# Side-chain swaps in a nanobody designed against 2-amino-4-hydroxy-6-hydroxymethyldihydropteridine pyrophosphokinase

The surface covered by the nanobody ran from the end of a helix, through a short loop and into a strand, with a second strand and loop alongside. It offered exposed backbone as well as aromatic and aliphatic side chains. It belonged to 2-amino-4-hydroxy-6-hydroxymethyldihydropteridine pyrophosphokinase, an enzyme of folate biosynthesis.

Target sequence: MSAIPTTPEQAEPTATQPAEYQEQHASYHECLISLGSNIEPDRHFAEALTIIGYECNLLARSRPIRTAPVGYQHQPDFLNAALLVSTTLERDAFVAYLKEVENRLGRVRGAIKSGPRTMDLDVVAWDGELVDKGYYQYDYVRAPVDEVLASSGRTLEAKKAHGFRL

Starting nanobody: DVQLVESGGGLVQAGGSLRLSCAASGFTFRNYSMYWGRQAPGKGREWVSFIDGDGSFTAYASSVKGRFTISRDNAKNTLYLQMNNLKPEDTALYYCAKKDPGAPGFELASWGQGTQVTVSS

Structure prediction before any mutation:
Amino acid sequence: MSAIPTTPEQAEPTATQPAEYQEQHASYHECLISLGSNIEPDRHFAEALTIIGYECNLLARSRPIRTAPVGYQHQPDFLNAALLVSTTLERDAFVAYLKEVENRLGRVRGAIKSGPRTMDLDVVAWDGELVDKGYYQYDYVRAPVDEVLASSGRTLEAKKAHGFRL
Amino acid sequence: DVQLVESGGGLVQAGGSLRLSCAASGFTFRNYSMYWGRQAPGKGREWVSFIDGDGSFTAYASSVKGRFTISRDNAKNTLYLQMNNLKPEDTALYYCAKKDPGAPGFELASWGQGTQVTVSS
Repeated sequence: MSAIPTTPEQAEPTATQPAEYQEQHASYHECLISLGSNIEPDRHFAEALTIIGYECNLLARSRPIRTAPVGYQHQPDFLNAALLVSTTLERDAFVAYLKEVENRLGRVRGAIKSGPRTMDLDVVAWDGELVDKGYYQYDYVRAPVDEVLASSGRTLEAKKAHGFRL
Repeated sequence: DVQLVESGGGLVQAGGSLRLSCAASGFTFRNYSMYWGRQAPGKGREWVSFIDGDGSFTAYASSVKGRFTISRDNAKNTLYLQMNNLKPEDTALYYCAKKDPGAPGFELASWGQGTQVTVSS
């Protein structure tokens, strides 16, 4: 239960100029993230949410849903969910961060692309624009993302992510 | 300006309960994760709990899990920490903090001045 890197001891707040940048800020982005796991999924979801909630500005999440595997069938069912995060990182840097979180959770990248996972973390939308066509292709992406959109009051733009067509 | 004002601390006997409040202003409260942290005399600052922007997810340090509950009321711009079954080792200055959406792993939080909790045996 306690494996979470949890103390902010390395960084002490220094409020030399409080907070002029706290509110209406053109420099931050909102990201919708899809989560999936079928290796100890309750544990890995809790760990992922704690890491991301501690290290990022976590705004909302869906309830997890159970789904059957797609592609490779000789594996356990998945849990899937979605998160809404805000960040000052640009998208490529945030994607790299998410891959690092996957690695911290013991993701092994094998030859079977659809095989079992401790945790998948995929960017689905960036500043309200879809960037992953899985939203349209798979209910296990769409349903959790739609739950977060409803609960957070956010909407997606109707336009395709670059390189995707409806 | 960001303002975080903690209250509800005090002296309580072991086994007792307290509820801390943190009044927030100067920012759109629901757009930020919030933390509670604490610092005991002669010890380093430690994370206690956090809650996401809409309250859908909470997490706790292992030392307080099952005894403390974080919550928020976004309509009142207020963060809470319900502390039950208090122990002498919970004695500390308790801070609330606002998460800034900075780079992961390197973020500075904005902290309040704190409220003292003292648990006598």

Binding was never measured; all structures and outcomes here came from computational prediction. Residues are numbered sequentially along each chain, without an antibody numbering scheme. Each mutant was built from and compared with the best design so far.

## Arginine in place of Gly102

Arginine in place of Gly102, in CDR3, was strongly disfavored by the calculation. The glycine had only grazed target Thr87 and Thr88, and the mutant could not be placed reliably on the target. The loop may have needed glycine's small size or backbone freedom.

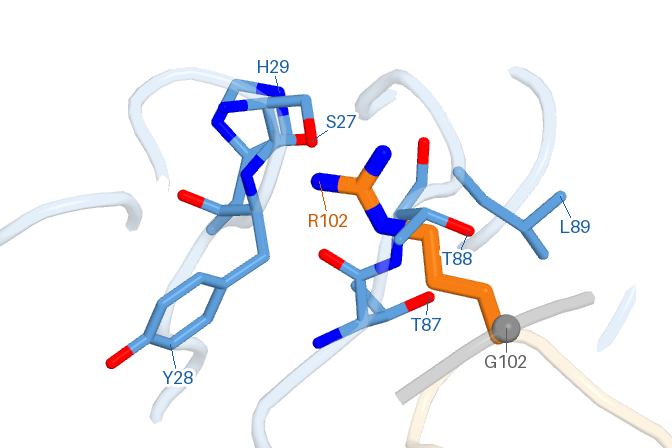
Arginine (orange) in place of Gly102 (gray), overlaid on the earlier pose near target Tyr28, Thr87 and Thr88 (blue). Only one of the repeated predictions is pictured each time, with dashes for its possible hydrogen bonds; only those that persist from model to model count as bonds in the text.

## Threonine in place of Asp52

Predicted binding was stronger with threonine in place of Asp52, in CDR2, and the swap was kept. Aspartate had rested against target Leu58 and Leu59, whereas threonine touched only Leu58. Binder Phe57 also lost contact with target Thr50 and Leu58. These losses did not explain the gain, although removing a charge beside leucines may have made burial less costly.

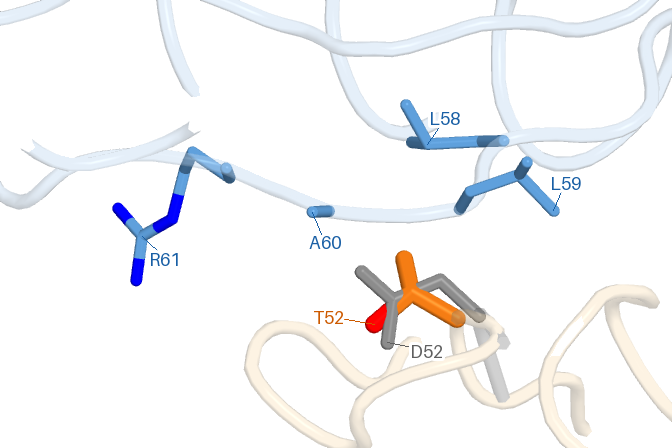
Threonine in place of Asp52, with target Leu58, Leu59, Ala60 and Arg61.

## Aspartate in place of Pro104

Aspartate in place of Pro104, in CDR3, made predicted binding much weaker. Proline had lain against target Tyr97, and the mutant gave no dependable pose. The swap probably removed both a nonpolar partner for the aromatic ring and a restraint on the loop.

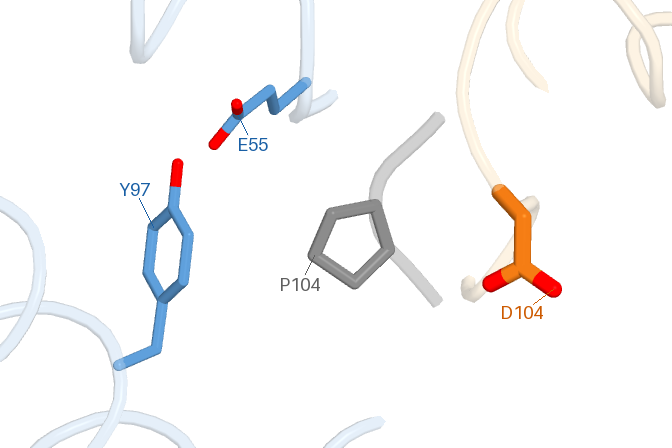
Aspartate in place of Pro104, overlaid on the earlier pose near target Glu55 and Tyr97.

## Asparagine in place of Pro104

Asparagine in place of Pro104 was also heavily disfavored by the calculation. With the proline beside target Tyr97 gone, the nanobody's placement was again uncertain. Since a neutral amide fared as poorly as the acid, loss of the ring was a likelier cause than charge.

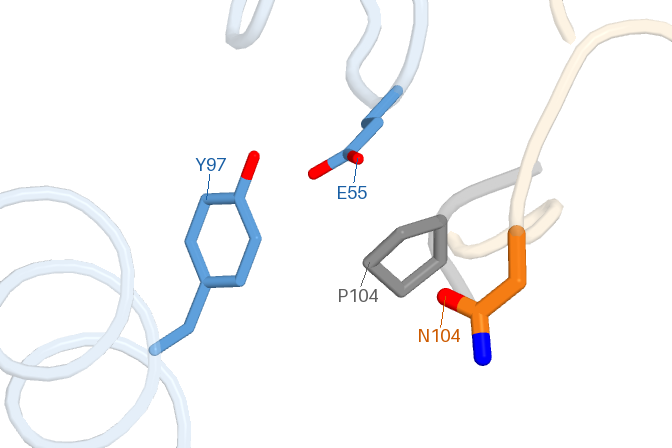
Asparagine in place of Pro104, overlaid on the earlier pose near target Glu55 and Tyr97.

## Leucine in place of Asp54

With leucine in place of Asp54, in CDR2, predicted binding was weaker. Leucine retained the backbone hydrogen bond to target Leu59 and the contact with Ala60, and also reached Ser152. However, the pose shifted, separating binder Phe50 from target Tyr54 and binder Pro104 from target Tyr97, and breaking the bond from the binder's Ser56 backbone to target Arg61. These wider losses apparently outweighed the new contact.

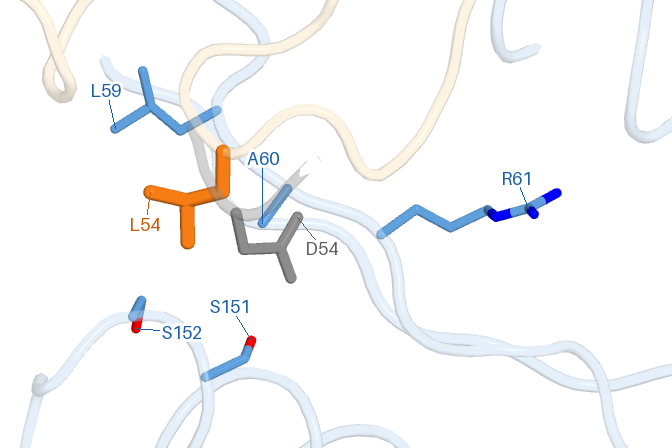
Leucine in place of Asp54, with target Leu59, Ala60 and Ser152.

## Asparagine in place of Pro101

Asparagine in place of Pro101, in CDR3, was disfavored by the calculation. Proline had nestled among target Tyr28, Asn57 and Ser86. In a shifted pose, asparagine still touched Tyr28 and bonded through its backbone to target Thr88, but met Asn57 and Ser86 with hydrogen bonds. Such bonds must compete with water and may not have repaid the lost packing.

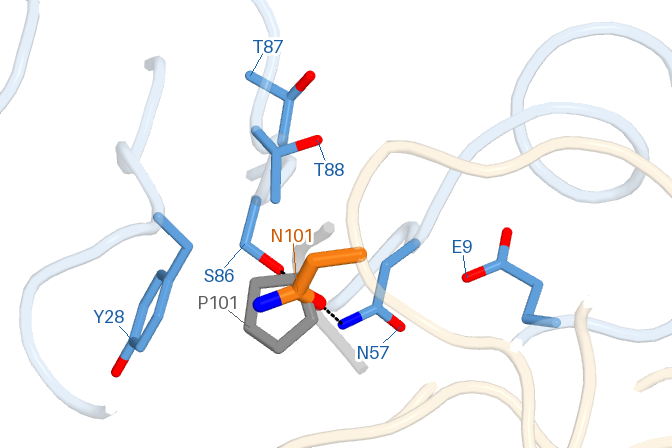
Asparagine in place of Pro101, with target Tyr28, Asn57, Ser86 and Thr88.

## Asparagine in place of Ala59

Asparagine in place of Ala59, in CDR2, gave much stronger predicted binding and was carried forward with Thr52. Alanine had scarcely reached Thr50 on the target helix, whereas the longer amide hydrogen-bonded to it. As the pose adjusted, binder Asp54 gained a hydrogen bond to target Ser151, while the backbone of binder Ser56 lost its bond to target Arg61. The new polar links plausibly accounted for the gain.

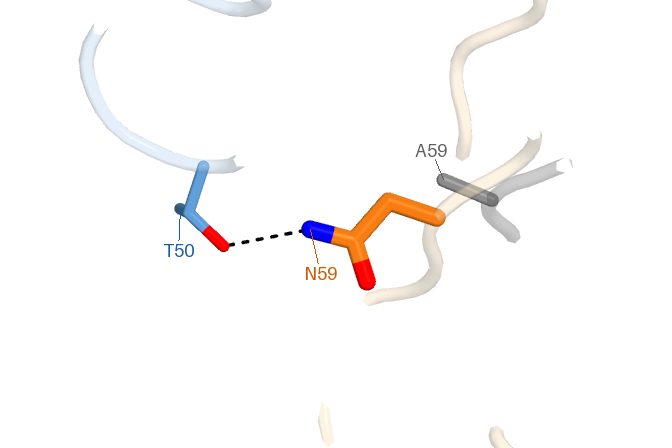
Asparagine in place of Ala59, with target Thr50.

## Tryptophan in place of Asn31

Tryptophan in place of Asn31, in CDR1, weakened predicted binding greatly. The backbone bond to target Asn57 survived, but a hydrogen bond to target Arg154 gave way to packing against Arg154 and Tyr21. The nanobody moved: its Ser33 exchanged a side-chain bond to target Asn57 for one to the Leu58 backbone, its Thr52 lost a contact with target Leu59, and its Asp54 lost the bond to target Ser151. The bulky indole may have displaced the neighboring loop.

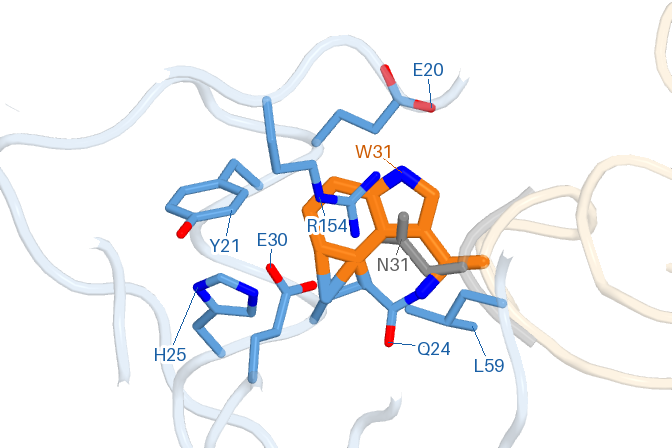
Tryptophan in place of Asn31, with target Tyr21, Leu59 and Arg154.

## Glutamate in place of Pro101

Glutamate in place of Pro101 was strongly disfavored by the calculation. In a shifted pose, it kept the contact with target Tyr28 and made a backbone bond to Thr88, but lost proline's packing against Asn57 and Ser86. A flexible, charged side chain seemed a poor substitute for the compact ring.

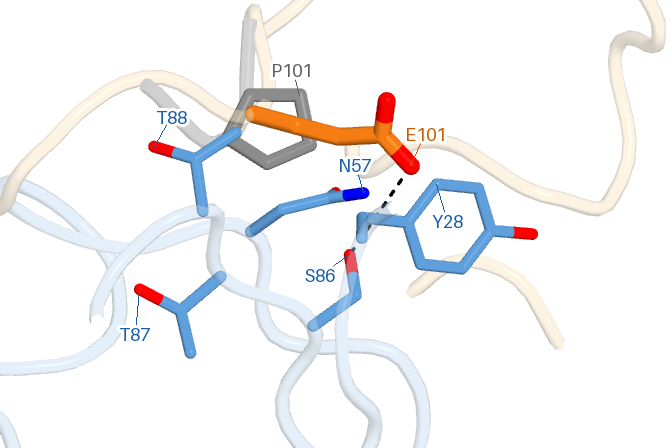
Glutamate in place of Pro101, with target Tyr28, Asn57, Ser86 and Thr88.

## Alanine in place of Ser33 and proline in place of Phe106

Alanine in place of Ser33 (CDR1), together with proline in place of Phe106 (CDR3), was favored by the calculation, and both entered the best design so far. Alanine kept the backbone bond to target Asn57 but gave up the hydroxyl's bond to it. Phenylalanine had leaned on target Tyr54, whereas proline only brushed Tyr54 and Glu55. The pose shifted, and these thinner contacts did not explain the gain. Proline may have stiffened CDR3, but neither swap was tested alone.

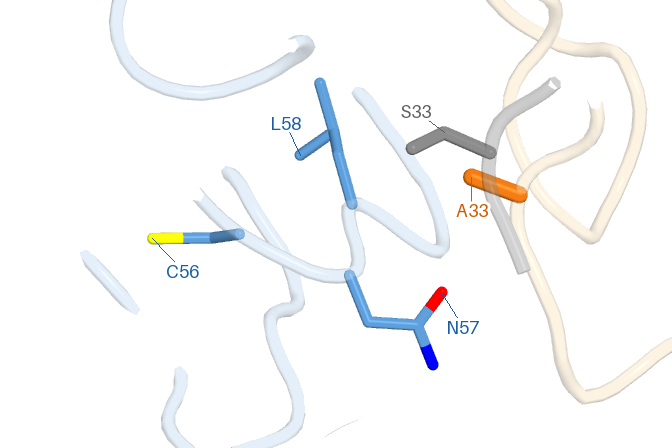
Alanine in place of Ser33, with target Cys56, Asn57 and Leu58.

## Tyrosine in place of Asp54

With tyrosine in place of Asp54, predicted binding was far weaker. Aspartate had bonded backbone to backbone with target Leu59, touched Ala60 and hydrogen-bonded to Ser151. The mutant adopted a different pose, with tyrosine against target Arg104 instead. Together with the leucine result, this suggested that the site suited a short polar side chain over a larger, more hydrophobic one.

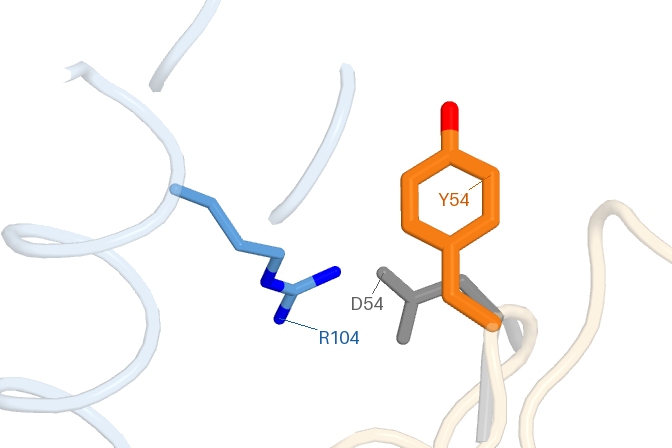
Tyrosine in place of Asp54 near target Arg104, with the earlier binder overlaid on the new pose.

## Isoleucine in place of Gly53

Isoleucine in place of Gly53, in CDR2, was sharply disfavored by the calculation. Glycine had hydrogen-bonded to the backbones of target Leu58 and Leu59. Isoleucine kept only the Leu59 bond, while pressing against Leu59 and Ser152. In the shifted pose, binder Asn59 met target Tyr54 and binder Gly102 bonded to target Thr88. However, binder Asn31 lost its bonds to target Asn57 and Arg154, and binder Asp54 its bond to target Leu59. The branched side chain probably obstructed the close approach of the backbones.

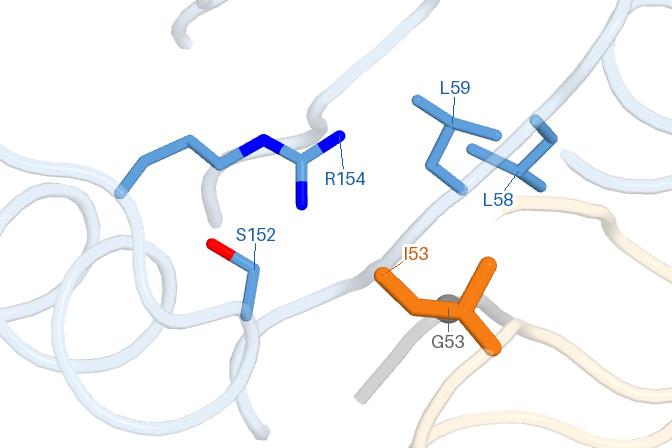
Isoleucine in place of Gly53, with target Leu58, Leu59, Ser152 and Arg154.

## Glycine in place of Ala109

Glycine in place of Ala109, in CDR3, left predicted binding essentially unchanged and was not kept. Neither residue touched the target consistently. Elsewhere, target Tyr54 lost its packing with binder Tyr35 and Phe50 but met binder Pro106, and binder Trp111 reached target Gln10. These changes may have offset one another.

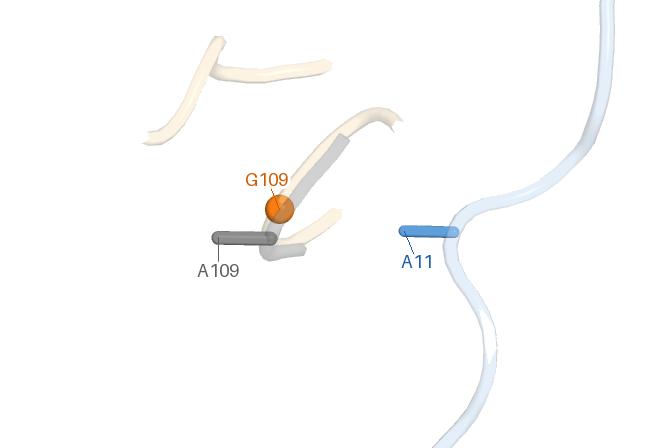
Glycine in place of Ala109 near target Ala11, with the earlier binder overlaid on the new pose.

## Asparagine in place of Pro101 and tyrosine in place of Leu108

Asparagine in place of Pro101, combined with tyrosine in place of Leu108, was neither favored nor disfavored, and these CDR3 swaps were not adopted. Asparagine preserved the contacts with target Tyr28 and Ser86 and added hydrogen bonds to Asn57, Ser86 and Thr88. Leucine had made no lasting contact, and tyrosine merely skimmed target Ala11. Asn101 alone had been disfavored earlier, so its tolerance here could have reflected either Tyr108 or the swaps adopted in between.

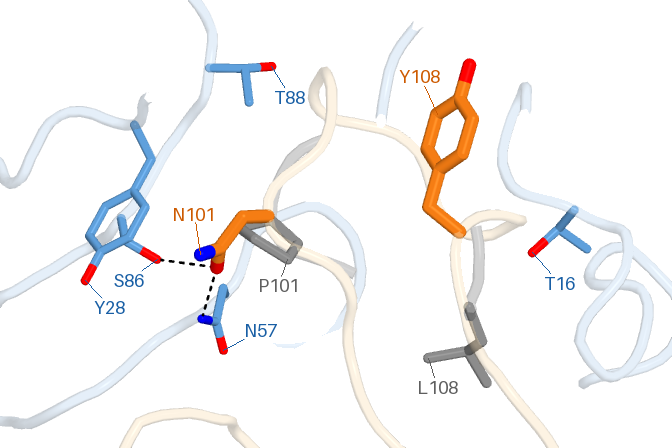
Asparagine in place of Pro101 and tyrosine in place of Leu108, with target Thr16, Tyr28, Asn57 and Ser86, and the earlier binder overlaid on the new pose.

## Tyrosine in place of Asn31

Tyrosine in place of Asn31 made little difference to predicted binding and was not retained. The backbone bond to target Asn57 persisted, while contact with target His25 replaced the hydrogen bond to Arg154. That bond therefore appeared replaceable, and the tryptophan penalty more likely arose from wider disturbance of the interface.

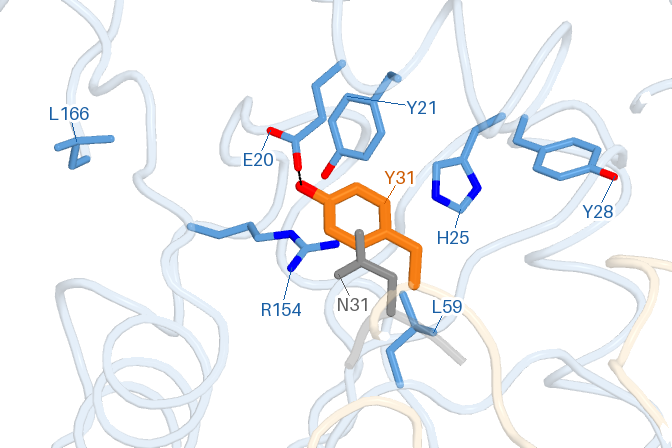
Tyrosine in place of Asn31, with target Tyr21, His25 and Arg154.

## The final design and the target's preferences

The best design overall carried threonine in place of Asp52, asparagine in place of Ala59, alanine in place of Ser33 and proline in place of Phe106. Its predicted binding was much stronger than that of the starting nanobody, and its interface was modelled with confidence.

Final sequence: DVQLVESGGGLVQAGGSLRLSCAASGFTFRNYAMYWGRQAPGKGREWVSFITGDGSFTNYASSVKGRFTISRDNAKNTLYLQMNNLKPEDTALYYCAKKDPGAPGPELASWGQGTQVTVSS

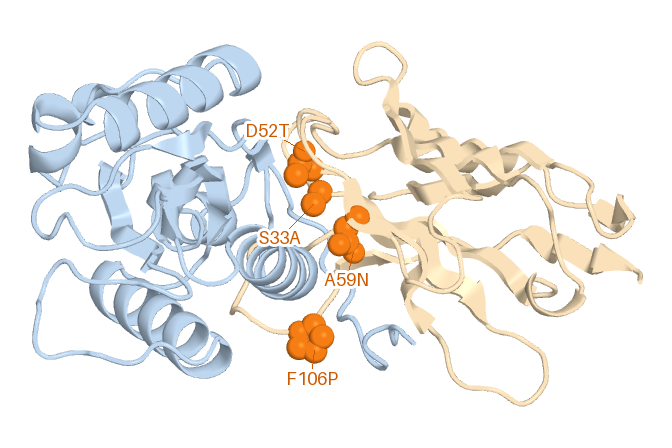
The final complex, with the target pale blue, the binder pale orange and side chains that differ from the start as orange spheres.

The predictions favored a binder that hydrogen-bonded closely along the target's backbone. Binder Gly53 and Asp54 did so at target Leu58 and Leu59, with glycine preferred at 53 and a short polar side chain at 54. Nearby, uncharged threonine suited binder position 52, and an amide able to reach target Thr50 suited position 59. In CDR3, compact prolines were preferred at 101, against target Tyr28, Asn57 and Ser86, and at 104, against target Tyr97, along with glycine at 102. Binder Ala33 and Pro106 were favored as a pair. Binder Tyr35, Trp47 and Phe50 surrounded target Tyr54, and binder Lys99 bonded to its backbone, although none of these was varied.

The calculation argued against added hydrophobic bulk at binder positions 53 and 54, tryptophan at 31, glutamate at 101, arginine at 102, and aspartate or asparagine at 104. Extra side-chain contacts were not favored when they came at the cost of the surrounding fit.